User: The target is a HicB family protein from Pseudomonadota: MSDFLKYKGYLGSVEYSADDNCLFGKVMFIKSLLMYEGETLQELEEMFHETIDEYLADCEAEGIKPNVPCSGVLNLRLGHSRHLAVAEQANKLGVSINELICSAIDTRLNLCPPNGL
The starting design is a 93-residue minibinder: DELVEEFLAILAIIQRKIEELRRVYRRARRGGREGEEEVEREIARIEDELIYLFRAARRVLRKIEKRRGEEGAARYIARFRRAYRQVRQVPGQ

Predicted starting complex, target first:
Amino acid sequence: MSDFLKYKGYLGSVEYSADDNCLFGKVMFIKSLLMYEGETLQELEEMFHETIDEYLADCEAEGIKPNVPCSGVLNLRLGHSRHLAVAEQANKLGVSINELICSAIDTRLNLCPPNGL
Amino acid sequence: DELVEEFLAILAIIQRKIEELRRVYRRARRGGREGEEEVEREIARIEDELIYLFRAARRVLRKIEKRRGEEGAARYIARFRRAYRQVRQVPGQ
């Protein structure tokens, strides 16, 4: 399991290039290619911060809302059988399909459930 | 200059890959959700290639800067940064 670099709400990968004997990576989970590299982990993290700061500054200058990772909304292709099962169970429990899925995710990921689910 | 020729050759390849990436994003917008997984894989493949190319270009650029100093490399540094901004902006085009 790889740990991500973290800065201003962004996550960055850490990868090693044996050919170049250096570290490199990209910002994860956004629809924009933001990349960085460095010879040490310290330099890599500095370059990660710099590429994000430059991206945000460019967005502000152009009046564009920057892409952020994981907006909290995603489209799922459940398939017919899972969709029926979730709808039936949500109805039995008296909750929305969204609430049921979020509760299942919290359980699977061992997250602290919000407000009684 | 041998280093400059190498750098410019890599930049030319980068520009072609950037245009290829633009075409994939344009196709994805026209196609709606059809083939969404295929488009995502194609984008990932092109981005991996671009990462490799930008790192190769940066290594050559560092050699140019070492040989000519920051002032002597300034226009190539500017071209490198412009290409990087272009690729970063592709999803919004």
Where do they meet?

Expert: The binder's second and third helices lie across a hydrophobic patch on the target (F24, L33, L34, M35) bordered by acidic residues (D20, E37, E54, D58). All structures and binding effects here are computed, not measured.

User: What happens with binder edits R33K, F54E, R55L and R88Q?

Expert: R33 grazes target R77, and F54 rests on target M35. R55 pairs with target D20 and E37, and R88 with target D58. The predicted loss is large. No reliable pose emerges, plausibly because salt bridges vanish while a charge lands beside the hydrophobic patch.

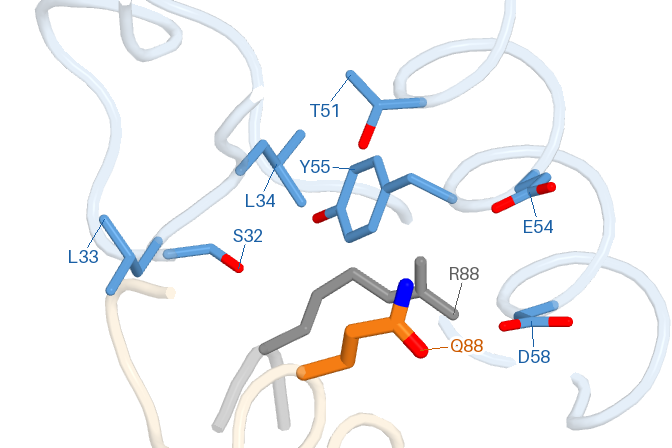
R88Q overlaid on the earlier pose near target L34, Y55 and D58, with the old side chain gray, the new orange and target residues blue. Only one of the repeated predictions is pictured each time, with dashes for its possible hydrogen bonds; the description keeps to bonds found in a majority of the models.

User: And Y84E alone?

Expert: Y84 lies against target M35 and hydrogen-bonds to its backbone and to target T51. A predicted gain makes this mutant the best design so far. E84 has no steady contact and binder R88 loses a salt bridge, so the contacts don't explain it.

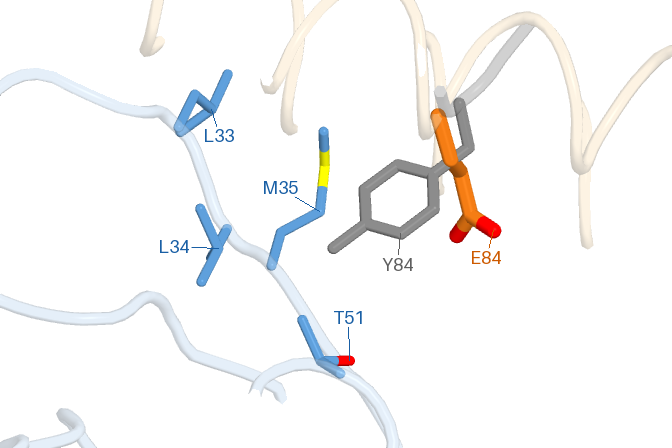
Y84E beside target M35 and T51.

User: What about R55V, R62Y, R81N and R85N?

Expert: R55 contacts target S17, D20 and F24, and R62 pairs with target E37. R81 and R85 only brush the target. The mutant shows a large predicted loss, with no dependable pose. Removing four positive charges probably suits this acidic surface poorly.

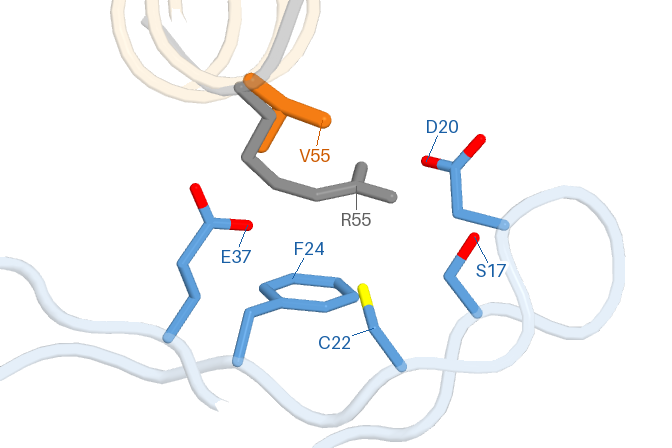
R55V overlaid on the earlier pose near target S17, D20 and F24.

User: How do E47L, R62K, R88A and P91N fare?

Expert: On the target, E47 touches L33, R62 pairs with E37, R88 reaches S32, L34 and E54, and P91 meets K31 and S32. A large loss is predicted, and the pose is uncertain. Shortening R88 may matter, though it isn't isolated.

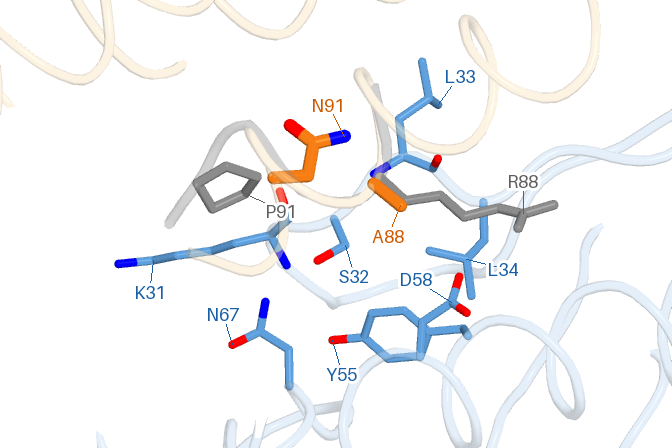
R88A and P91N overlaid on the earlier pose near target K31, S32 and L34.

User: And R33S, E37T, I51L and R81Q?

Expert: Binder R33, E37 and R81 hardly reach the target, while I51 sits against target F24, K26 and L33. The result is a predicted loss. L51 touches target F24 and M35 instead, and the other three make no steady contact. Leucine's different branching may fit less well.

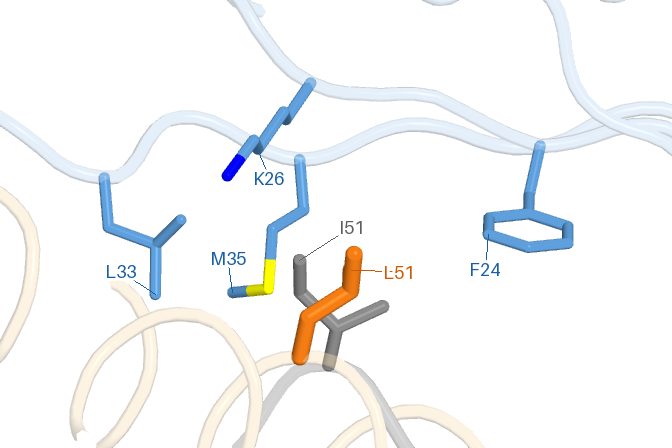
I51L among target F24, K26, L33 and M35.

User: What do E47Q, R58F, E84Q and R88W do?

Expert: E47 touches target L33, R58 pairs with target E37, and E84 has no steady partner. R88 contacts target S32, L34 and E54. Together the edits bring a predicted gain and become the best design so far.

W88 keeps the backbone hydrogen bond to target S32 and spreads over target L34, T51, E54, Y55 and D58. F58 covers target C22 and E37 through E39. Q47 hydrogen-bonds to the target's K31 backbone, and Q84 to its E37. The rings probably bury more surface while the amides ease repulsion, but the credit is shared.

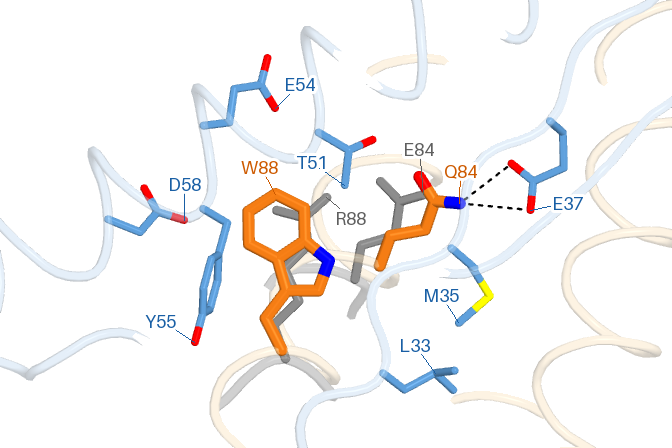
R88W and E84Q near target E37, T51, E54 and Y55.

User: What about R85Y?

Expert: R85 forms a salt bridge with target E54. This edit gives a predicted loss. Y85 leans on target D58, which apparently doesn't make up for the missing charge pair.

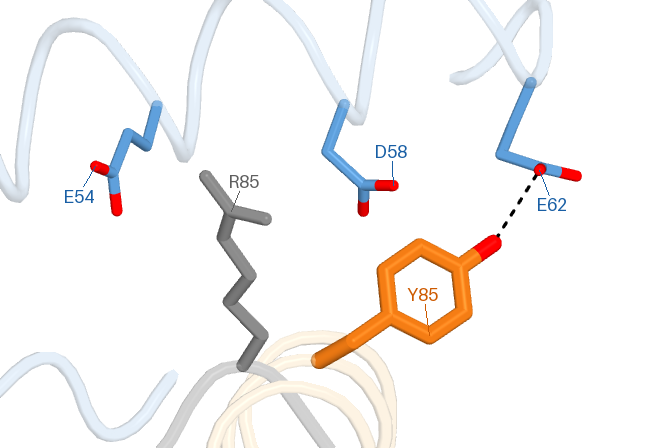
R85Y near target E54 and D58.

User: And R81Y, Q84N, R85Y and Q89M together?

Expert: R81 and R85 both pair with target E54, Q84 hydrogen-bonds to target E37, and Q89 skims the surface around target Y55. The predicted loss is large. The pose shifts, with Y81 out of steady contact, N84 grazing target M35, Y85 on target D58 and M89 on target Y55. The lost polar links probably outweigh that packing.

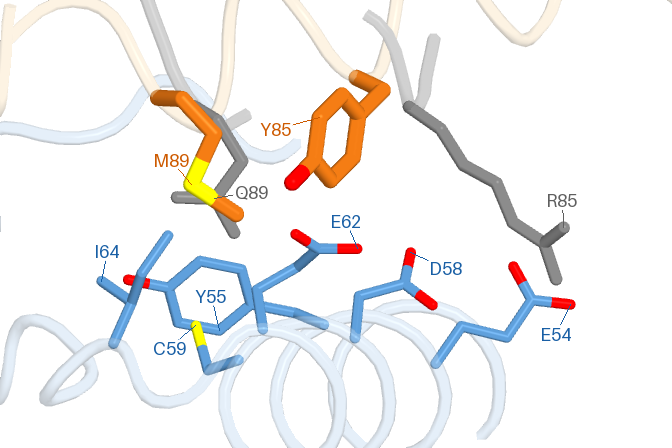
Q89M and R85Y near target E54, Y55 and D58.

User: Does L50I change anything?

Expert: L50 rests against target L33. Predicted binding is essentially unchanged. I50 keeps that contact, so either shape seems to serve. The leucine stays.

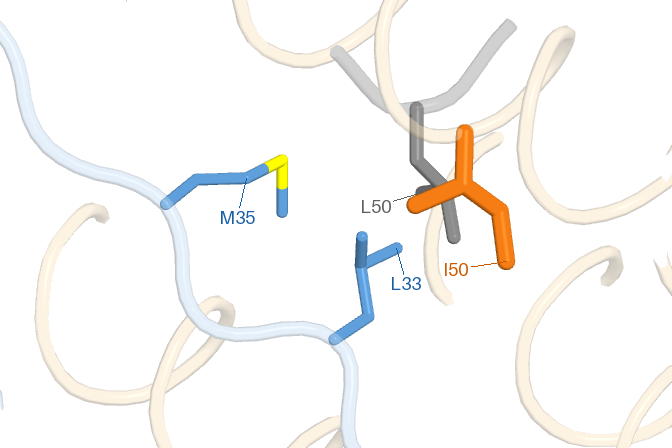
L50I beside target L33 and M35.

User: How about F58V, R62Q, P91N and Q93R?

Expert: F58 covers target C22 and E37 through E39, and R62 pairs with target E39 and E43. P91 meets target K31 and S32, while Q93 has no steady partner. A loss is predicted. In a shifted pose, V58 scarcely reaches target E37, N91 keeps target K31, and Q62 and R93 hold nothing steadily. Lost bulk and salt bridges are likely causes.

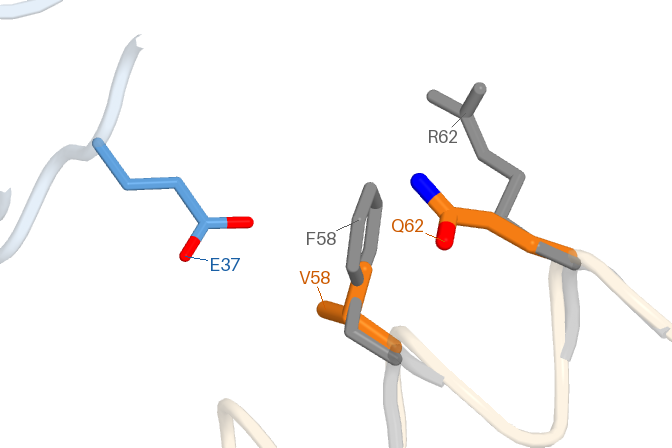
F58V and R62Q near target E37, with the old binder overlaid on the new pose.

User: And R62K alone?

Expert: R62 pairs with target E39 and E43. The prediction shows no real change. K62 still touches E39 and pairs with E43, suggesting either positive side chain will do. The arginine is retained.

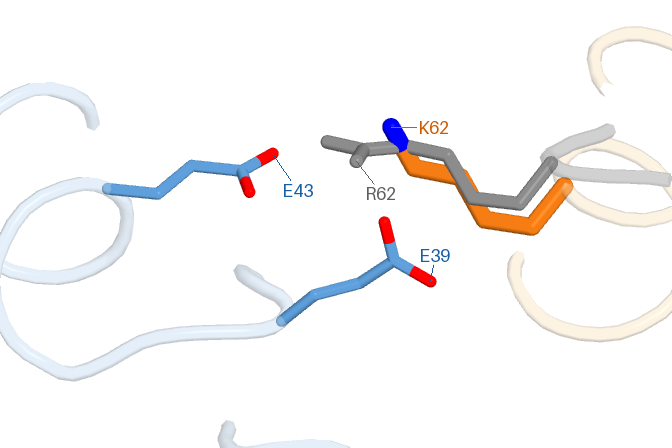
R62K beside target E39 and E43.

User: What does Q84E do?

Expert: Q84 hydrogen-bonds to target E37. The edit leads to a predicted loss. E84 has no steady contact, probably because it cannot donate that bond and repels the acid. Glutamate outperforms tyrosine in the earlier design but trails glutamine here.

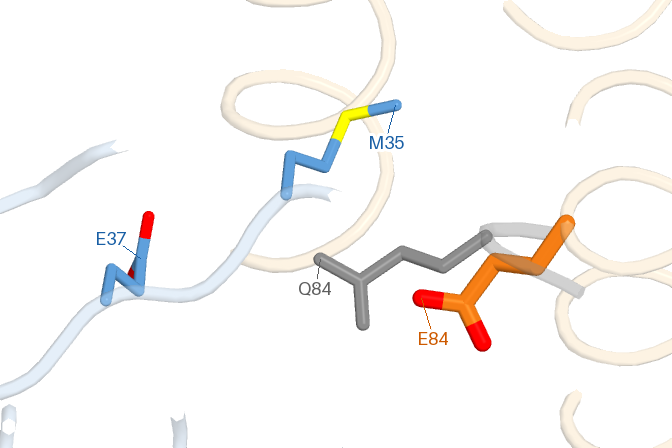
Q84E near target M35 and E37.

User: What about R62K, F80I, V90A and Q93E?

Expert: R62 pairs with target E39 and E43, F80 lies against target E37, and V90 and Q93 lack steady partners. This mutant shows a large predicted loss. The pose moves, and none of the four holds a contact. Since R62K alone is neutral, the other edits or the combination are probably responsible.

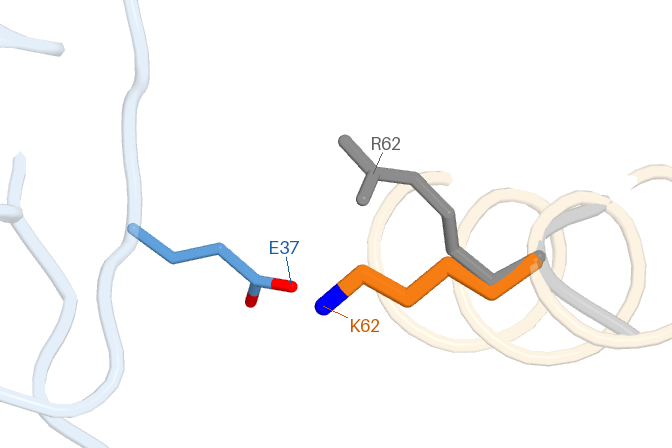
R62K near target E37, with the old binder overlaid on the new pose.

User: And E36D, A56Q, R85K and G92V?

Expert: E36 and G92 have no steady contacts, A56 grazes target D20, and R85 pairs with target E54. With a predicted gain, this becomes the best design so far. Q56 hydrogen-bonds to target D20, K85 keeps the salt bridge and adds packing, and V92 and binder Q89 settle against target I64. D36 remains free. The interface seems to grow at its edges, though no edit is isolated.

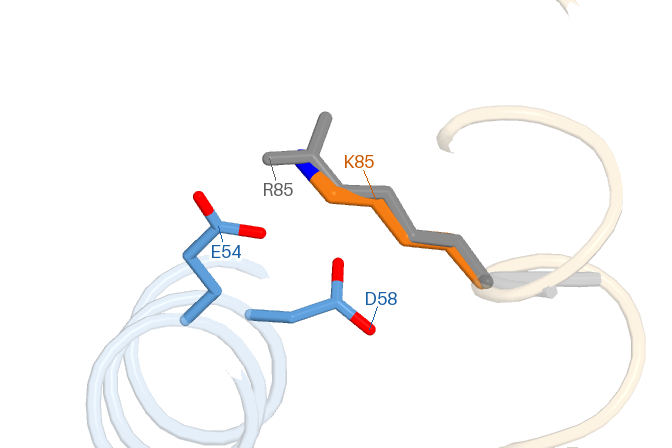
R85K near target E54 and D58.

User: How do R55E, Q56F, R62Q and R81S fare?

Expert: R55 lies on target S17, C22 and F24 and, like Q56, engages target D20. R62 pairs with target E39 and E43, and R81 with target E50. A large predicted loss follows, without a trustworthy pose. Removing three positive charges and putting an acid near target D20 likely spoils the charge match.

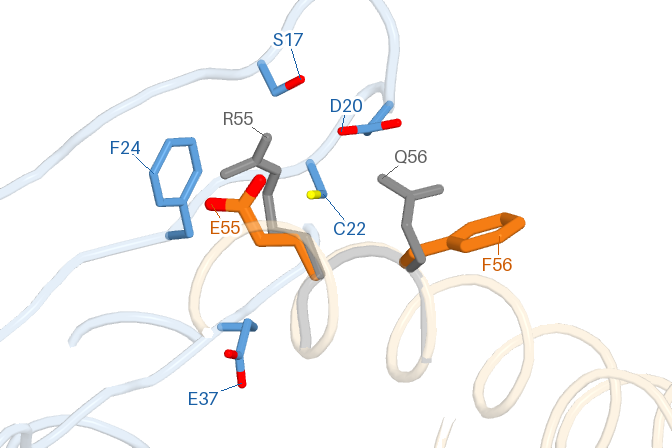
R55E and Q56F overlaid on the earlier pose near target D20, C22 and F24.

User: And F58Y, R59Y, F80Y and Q89R?

Expert: F58 covers target E37 through E39, R59 pairs with target D20, F80 brushes target E37, and Q89 contacts target D58 and I64. The outcome is a predicted loss. Y58 and Y80 hydrogen-bond to target E43 and E37 respectively, and R89 pairs with target D58 and E62. However, Y59 merely grazes target C22, and binder Q84 and K85 lose their bonds to target E37 and E54. The new links apparently don't repay those losses.

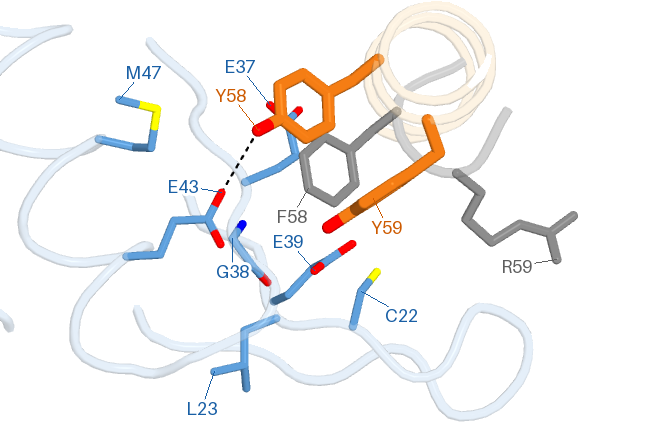
F58Y and R59Y near target C22, E37 and E43.

User: Which design comes out best overall?

Expert: It carries E36D, E47Q, A56Q, R58F, Y84Q, R85K, R88W and G92V: DELVEEFLAILAIIQRKIEELRRVYRRARRGGREGDEEVEREIARIQDELIYLFRQAFRVLRKIEKRRGEEGAARYIARFRRAQKQVWQVPVQ
Its predicted gain over the start is large, and its interface is modelled with confidence.

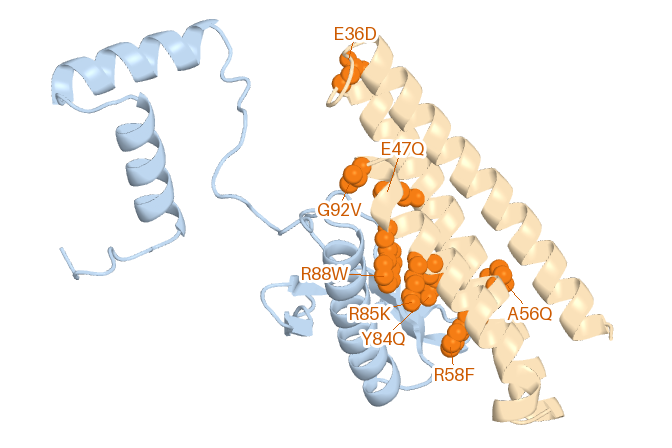
The final complex, with the target pale blue, the binder pale orange and side chains that differ from the start as orange spheres.

User: What does this target want from a binder?

Expert: The predictions favor a hydrophobic center, with binder L50 (or isoleucine), I51, F54 and V87 over target F24, L33 and M35. Aromatic bulk flanks it, with F58 across target E37 through E39 and W88 against target L34 and Y55.

Around that center, they favor positive side chains facing target acids: R55 and R59 at D20, arginine or lysine 62 at E43, R81 at E50 and K85 at E54. Neutral glutamines at 56, 84 and 89 hydrogen-bond to target D20, E37 and D58, and V92 covers target I64.

They disfavor glutamate in place of Q84 and tyrosine in place of the positive charge at 85. Replacing R55, shrinking residues 58 or 88, and removing several positive charges also accompany predicted losses, though that evidence comes only from combined edits.